# Reshaping a nanobody against an acyl carrier protein

The target is an acyl carrier protein from Amycolatopsis, and the binder is a 114-residue nanobody.

Target: MNELAATDRESVCRWLTEHIARHRKADPATIGPDVPLAAYGLDSVLAVTLVADIEERYDLLLEPDTLWEYRTIALLADLVSARLNATTDSPGPG

Starting design: QVQLVESGGGLVQVGGSLRLSCVVSGSDFGRKLIGWYRQAPGKRREMVADIDSTLYIDYAGSVKGRFTISRDNAKKTSYLQMNNVKPEDTGVYYCRLGIRLSYWGQGTQVTVSS

Here is the predicted structure of the unmutated complex.
């Protein structure tokens, strides 16, 4: 079966992990999917930037307060992958 | 209207090198992820590499260390440098722009011969 990269939960988790690690200049291996993002030093400016980066990468529109509810990489990955897969059985059937 | 045109495919000997190009028109190229996929005879299409607007790169394990993806936003072009090619690299290579709303090129054939 065809699998389109970047739309599944695992891919989103991996990107979020690497993205946060890059901003914090940390080893991705030290970034845990169930750790509250605030523990990595995300202040309000960095939170807005993260949401904007997710929107740009995935072609999504997210609520401004997304990180209040989706406070971990795992929760964000659930949200993003659900939004990507909510477009019918993929955009493909037209 | 968004169009993606791949070029650079052809015949290459095992161990050789080839550079693919994907020129994009009609899009905000610099803000979007661009990726390369391939489909070998009898196999499903698979991701090879992608690069996003922040220059974050992801490679398939089978090509890591041998292939390099890059982008030139001024030319709205992505490149796939294929080094040390193997027979299993044979297939049609496609570029893809975007994730949720994505566009595909027509593909360019790469054939690795011994």
């Amino acid at each position: 079966m065809n699998e389109l990269a970047a739309t599944d939960r695992e891919s989103v988790c991996r990107w979020l992990t690497e993205h946060i690690a890059r901003h914090r200049k940390a080893d991705p291996a030290t970034i845990g999917p169930d750790v509250p993002l605030a523990a990595y030093g995300l202040d309000s400016v960095l939170a807005v930037t993260l949401v904007a980066d997710i929107e740009e990468r995935y072609d999504l529109l997210l609520e401004p307060d997304t990180l209040w509810e989706y406070r971990t990489i795992a929760l964000l990955a659930d949200l993003v992958s659900a939004r990507l897969n909510a477009t019918t059985d993929s955009p493909g059937p037209g | 209207q968004v169009q993606l045109v791949e070029s650079g495919g052809g015949l290459v000997q095992v161990g050789g090198s080839l550079r693919l190009s994907c020129v994009v028109s009609g899009s905000d190229f610099g803000r979007k992820l661009i990726g390369w996929y391939r489909q070998a005879p009898g196999k499903r299409r698979e991701m090879v590499a992608d690069i996003d607007s922040t220059l974050y790169i992801d490679y398939a394990g089978s090509v890591k260390g041998r292939f390099t993806i890059s982008r030139d936003n001024a030319k709205k072009t992505s490149y796939l440098q294929m080094n040390n090619v193997k027979p299993e690299d044979t297939g049609v290579y496609y570029c893809r722009l975007g994730i949720r709303l994505s566009y595909w090129g027509q593909g360019t054939q790469v054939t690795v011969s011994s």

The nanobody sits against a largely helical surface. Its R31 and K32 in CDR1 meet target E56 and D59, while CDR2 covers target R14, W15, E18 and R57. CDR3 reaches target Y58 and L84, and the framework rests on target L4 and A5. Numbering is sequential along each chain.

Every structure and outcome here comes from computer prediction, with nothing measured in a lab.

## K32R and I99S

K32 forms a salt bridge with target D59, and I99 in CDR3 nestles against target A6, R57, Y58 and L84. Should we expect K32R and I99S to improve the binder?

Result: No, expect a steep decline. No reliable pose emerges, possibly because serine cannot replace isoleucine's hydrophobic bulk.

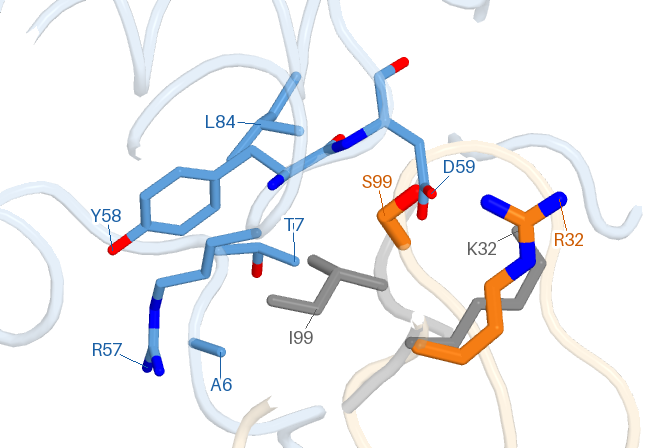
I99S and K32R overlaid on the earlier pose near target Y58, D59 and L84, with old side chains gray, new ones orange and target residues blue. These views use one predicted model apiece and draw its polar contacts as dashes; some don't hold up in repeat predictions, and the text doesn't count them.

## K32H and I99R

How do K32H and I99R, which alter the same salt bridge and packing, affect affinity?

Result: Predicted affinity decreases sharply, and the binder's placement becomes uncertain. Mostly neutral histidine may weaken the bridge, while arginine may repel target R57.

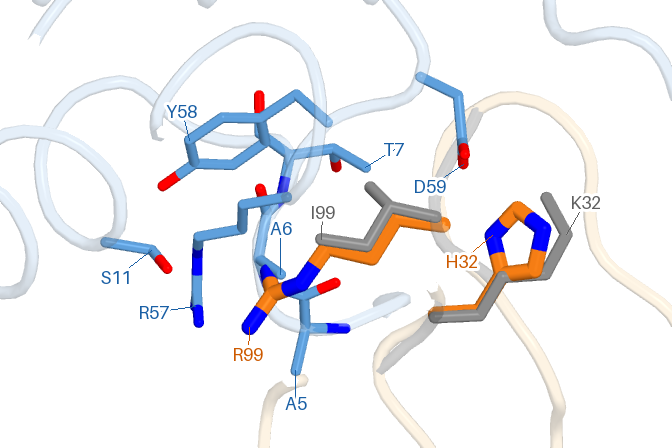
I99R and K32H overlaid on the earlier pose near target R57, Y58 and D59.

## I99S

Could I99S alone, shrinking the side chain beside target Y58 and L84, give a tighter hold?

Result: No, the modelled hold is looser. The binder finds no dependable pose, suggesting that this patch needs a nonpolar partner.

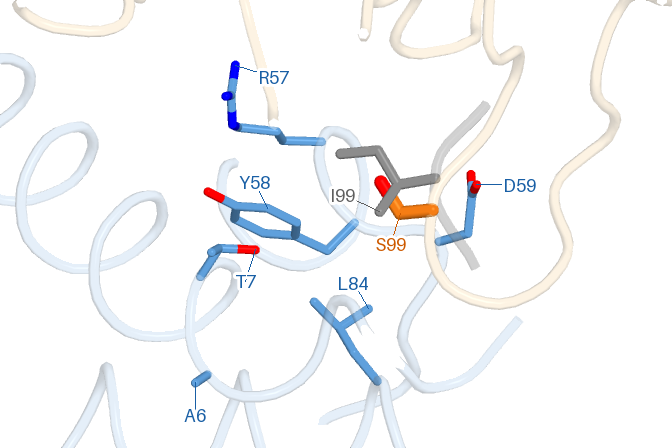
I99S near target A6, R57, Y58 and L84.

## Y56H, D58E and R96F

In CDR2, Y56 lies against target W15 and E18, and D58 pairs with target R14. CDR3's R96 hydrogen-bonds to target A5's backbone. Is binding preserved, improved or reduced after Y56H, D58E and R96F?

Result: Predicted binding is greatly reduced. Without a trustworthy pose, the smaller ring, longer acid and lost hydrogen bond all remain suspects.

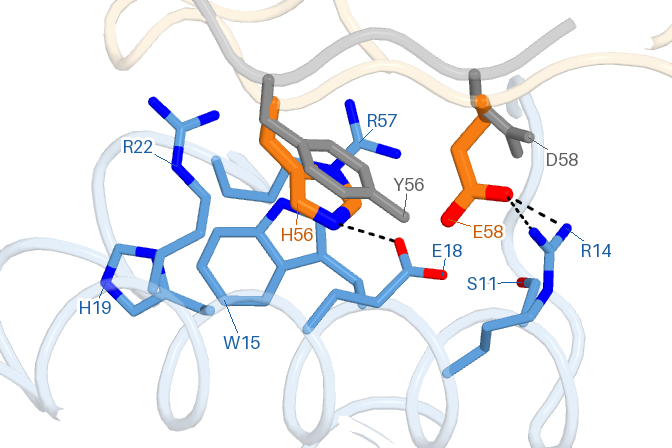
Y56H and D58E near target R14, W15 and E18.

## K32R, G98I and L101N

K32 pairs with target D59, which CDR3's G98 and L101 only graze. What would you expect from K32R, G98I and L101N?

Result: Expect stronger binding. This variant becomes the running best. R32 keeps the bridge, I98 settles against target Y58 and L84, and N101 brushes target T87.

The pose shifts: L33 meets target R57 and Y58, and Y37 hydrogen-bonds to target D8, while M47, D52 and I99 lose contacts with target A5, W15 and R57, respectively. New hydrophobic packing plausibly helps, though no change is isolated.

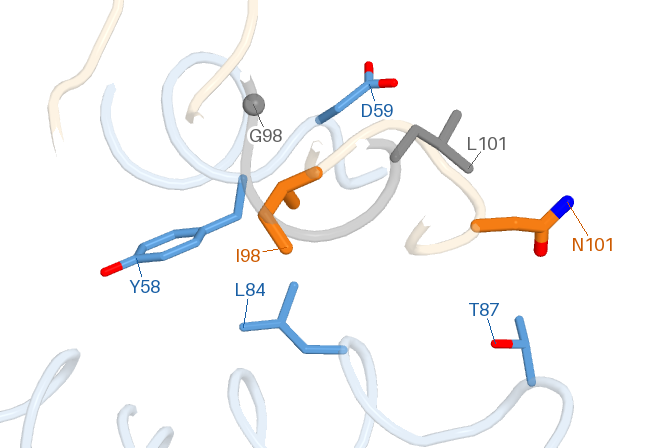
G98I and L101N near target Y58, L84 and T87.

## R32T, S53V and Y56L

R32 bridges to target D59, CDR2's S53 has no consistent partner, and Y56 covers target W15 and E18. Do R32T, S53V and Y56L leave affinity intact?

Result: No, computed affinity drops steeply, with no convincing pose. Losing both a charge pair and an aromatic ring could explain it.

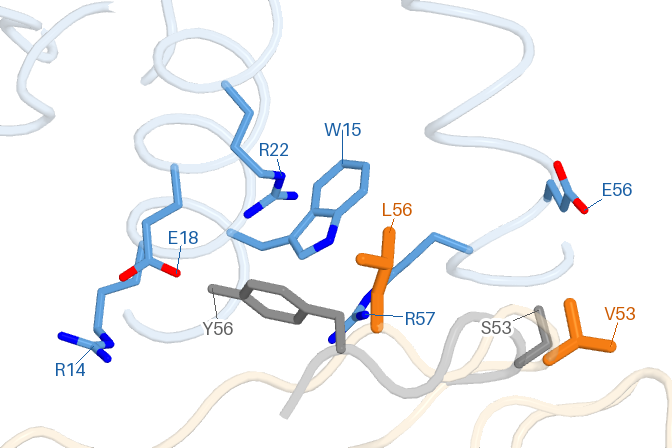
Y56L and S53V near target W15, E18 and R57.

## D52Y

D52 in CDR2 forms a salt bridge with target R57. If we introduce D52Y, should the binder improve?

Result: No, expect a large decline. The pose becomes uncertain, probably because tyrosine removes the charge and adds bulk.

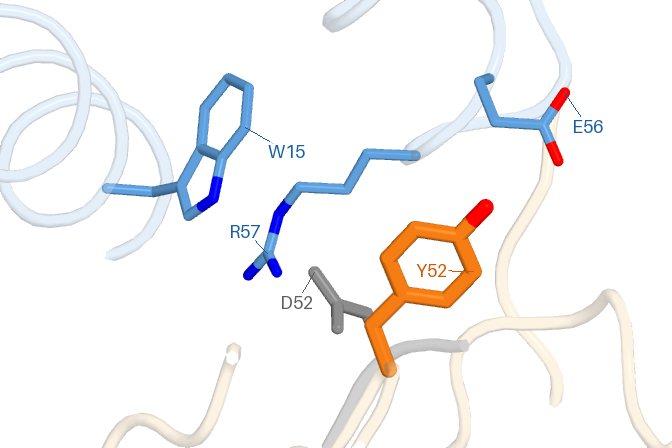
D52Y overlaid on the earlier pose near target W15, E56 and R57.

## I99S alongside I98

In the running best, I99 only skims target D59. What does I99S do to affinity here?

Result: Predicted affinity increases, and the change is kept. S99 also skims target D59, so contacts do not explain the gain. With I98 covering the hydrophobic patch, the previously useful I99 seems dispensable.

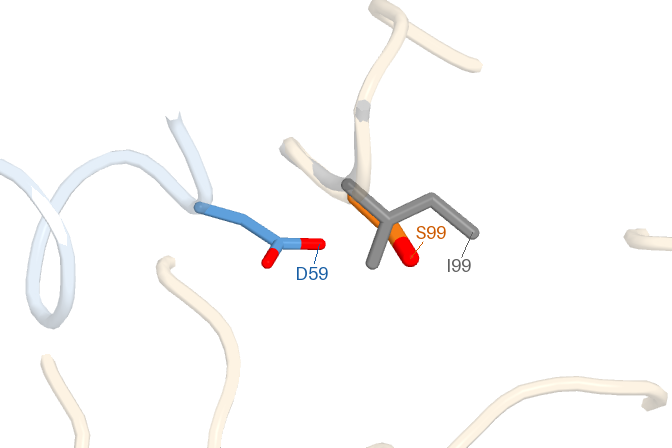
I99S beside target D59.

## R96G

R96 now forms a salt bridge with target D8. Could R96G tighten the hold?

Result: No, the modelled hold is far looser. Glycine makes no lasting contact. S99 gains packing against target D59, but R32 and R100 lose contacts there, and I98 leaves target Y58. The bridge may steady the whole loop.

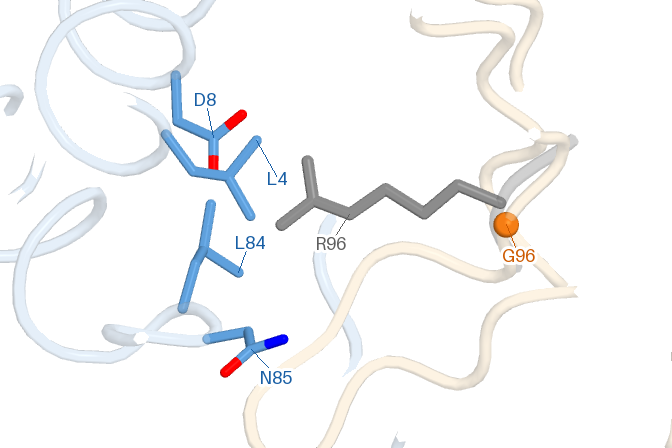
R96G near target D8, L84 and N85.

## D50R and D52E

CDR2's D50 and D52 both pair with target R57. Do D50R and D52E preserve, improve or reduce binding?

Result: Computed binding is much reduced, and no clear pose remains. Arginine likely repels target R57, and glutamate may overreach.

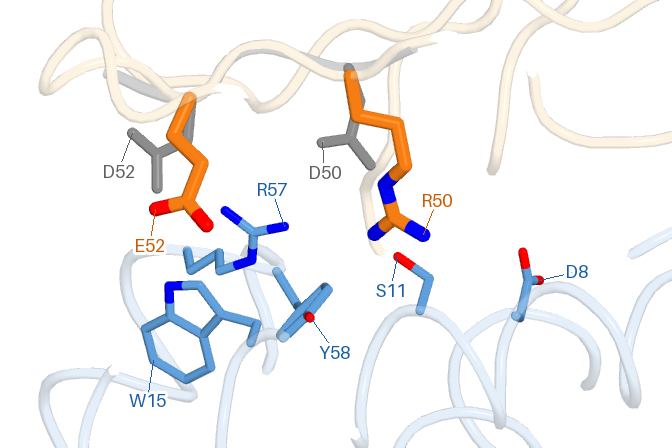
D50R and D52E overlaid on the earlier pose near target S11 and R57.

## L33I, D52H and R96L

CDR1's L33 presses against target R57 and Y58, while D52 and R96 bridge to target R57 and D8. What should we expect from L33I, D52H and R96L?

Result: Expect much weaker binding. The binder cannot be placed reliably, plausibly because both bridging charges disappear.

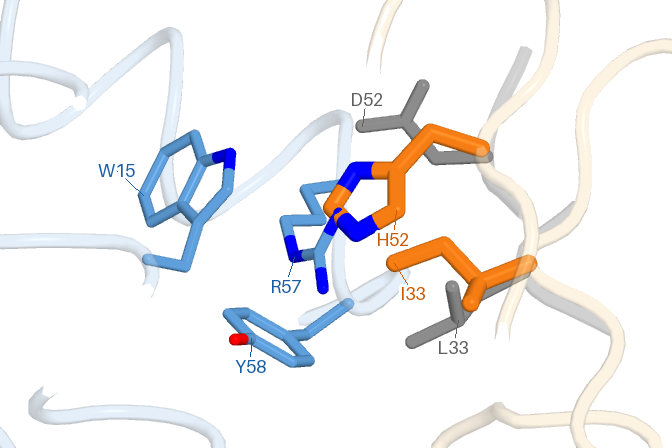
D52H and L33I overlaid on the earlier pose near target W15, R57 and Y58.

## L55G and S102G

L55 in CDR2 has no stable contact, and S102 in CDR3 brushes target L84 and S90. Do L55G and S102G leave affinity intact?

Result: Predicted affinity actually increases, and both changes join the running best. G55 remains unengaged, and G102 grazes target T88. R45 and S99 gain packing against target L4 and D59, and R96 hydrogen-bonds to target N85. Meanwhile, I98 leaves target Y58, and R100 loses a backbone hydrogen bond to target D59. Glycine's flexibility may let the loops settle better.

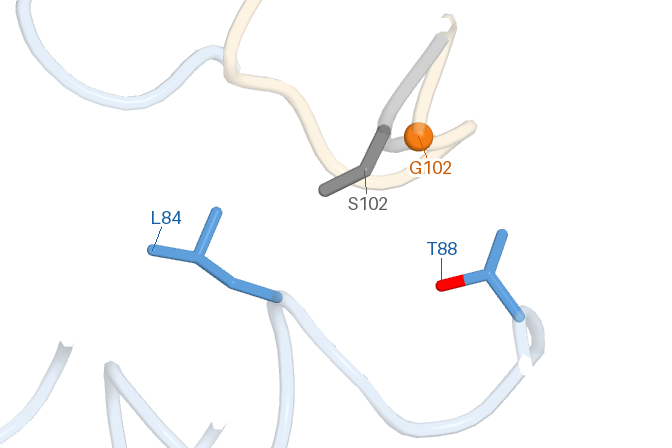
S102G near target L84 and T88.

## L33D

L33 rests against target R57 and Y58. Should we expect an improvement from L33D?

Result: No, expect a severe decline, with no credible pose. Although aspartate could attract target R57, this spot apparently needs nonpolar packing.

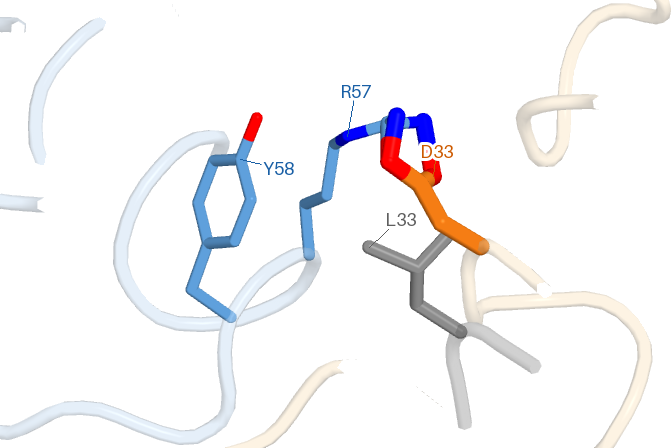
L33D beside target R57 and Y58.

## R31K and I98G

R31 pairs with target E56, and I98 leans on target L84. How does affinity respond to R31K and I98G?

Result: Computed affinity decreases greatly, leaving the pose unresolved. Glycine probably uncovers target L84, though the shorter lysine may contribute.

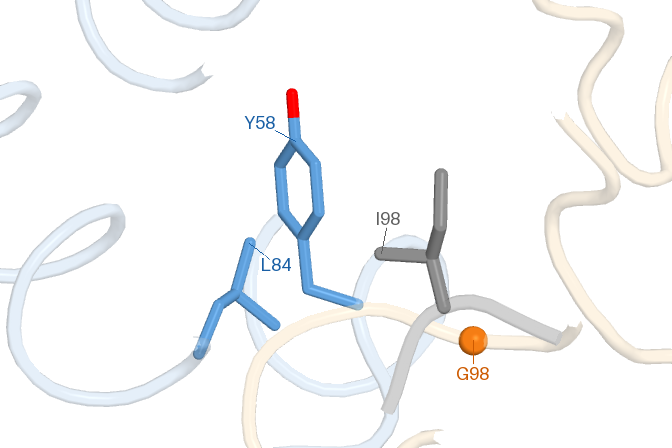
I98G overlaid on the earlier pose near target Y58 and L84.

## R96F and N101M

R96 bridges to target D8 and hydrogen-bonds to target N85 and the target L84 backbone. N101 grazes target T87 and T88. Could R96F and N101M give a tighter hold?

Result: No, the predicted hold is far looser and the placement doubtful. A likely cause is that phenylalanine cannot make arginine's polar contacts.

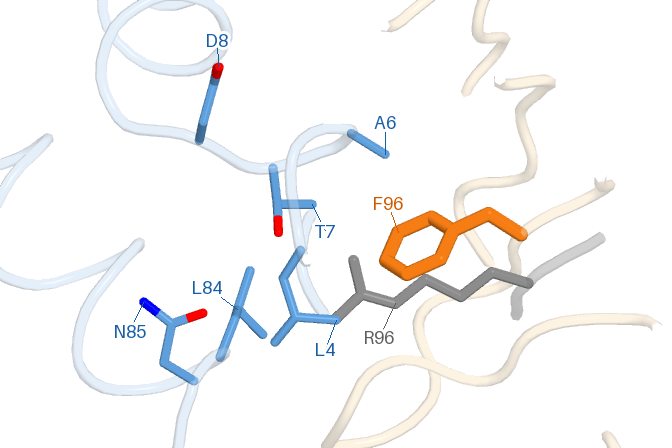
R96F near target D8, L84 and N85.

## L33Y

L33Y replaces the leucine against target R57 and Y58 with an aromatic residue. Is binding preserved, improved or reduced?

Result: Modelled binding is sharply reduced. Tyrosine keeps both partners and I98 regains target Y58, but R32, R45 and R100 lose contacts with target D59, L4 and T87, respectively. The ring may wedge the surfaces apart.

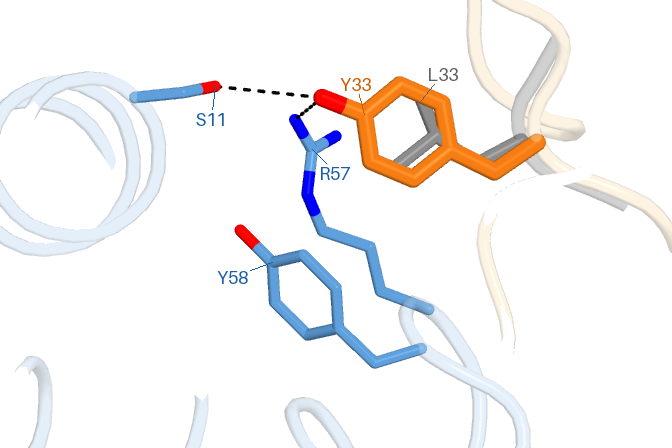
L33Y near target S11, R57 and Y58.

## L33I

L33I changes only the branching of the side chain touching target R57 and Y58. What would you expect?

Result: Expect weaker binding. That packing persists and S99 gains a hydrogen bond to target D59, but framework residues Y37, R45 and M47 lose contacts with target D8, L4 and T7. Branching nearer the backbone may disturb how the binder sits.

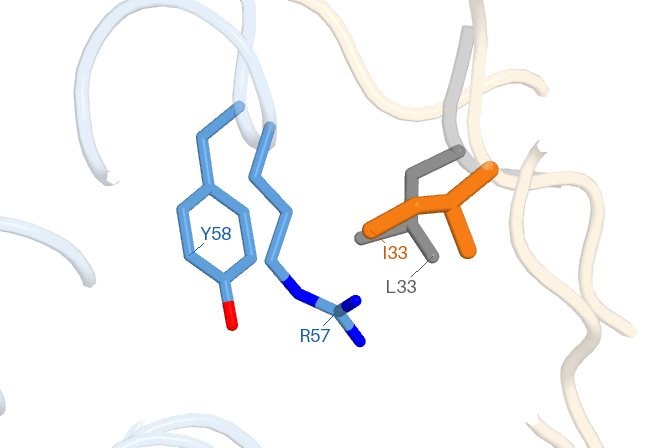
L33I beside target R57 and Y58.

## I98G and S99T

I98 contacts target L84, and S99 rests against target D59. Does affinity stay intact with I98G and S99T?

Result: No, predicted affinity drops heavily, with no settled pose. Lost hydrophobic packing is again a plausible cause, though threonine's part is unknown.

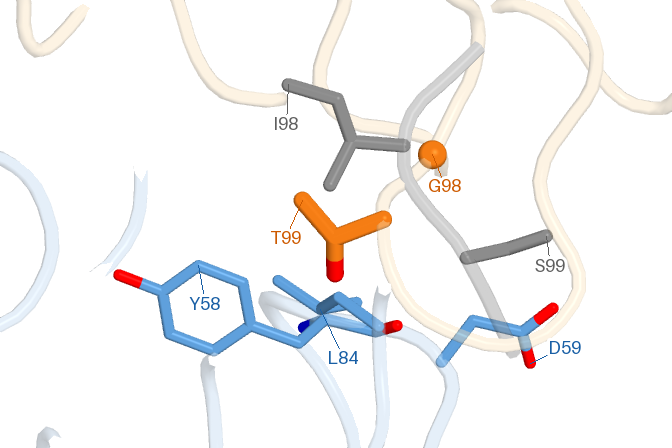
S99T and I98G overlaid on the earlier pose near target Y58, D59 and L84.

## The final design: K32R, L55G, G98I, I99S, L101N and S102G

The overall best has a confidently modelled interface and is predicted to bind far better than the starting design.

Final design: QVQLVESGGGLVQVGGSLRLSCVVSGSDFGRRLIGWYRQAPGKRREMVADIDSTGYIDYAGSVKGRFTISRDNAKKTSYLQMNNVKPEDTGVYYCRLISRNGYWGQGTQVTVSS

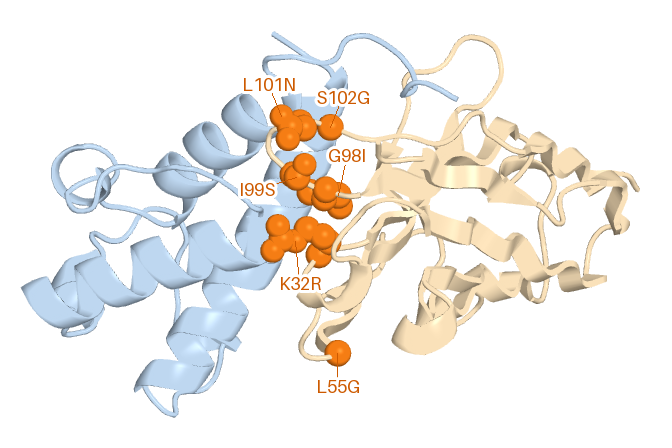
The final complex, with the target pale blue, the binder pale orange and changed side chains as orange spheres.

## What this target wants

The predictions favor matched charges around closely fitted hydrophobic contacts. Single changes make the clearest case for aspartate at binder position 52 facing target R57, arginine at 96 facing target D8, and leucine at 33 against target R57 and Y58.

Combined changes suggest, less firmly, keeping R31 and R32 near target E56 and D59, and D50 and D58 near target R57 and R14. They also support aromatic Y56 on target W15 and hydrophobic I98 on target L84. Serine at binder position 99 is favored in the shifted pose, where I98 covers that patch, and glycines at peripheral positions 55 and 102 are favored as a pair.

The predictions argue against removing or reversing the paired charges, leaving target L84 without a nonpolar partner, or replacing the binder's L33 with something acidic, bulkier or differently branched.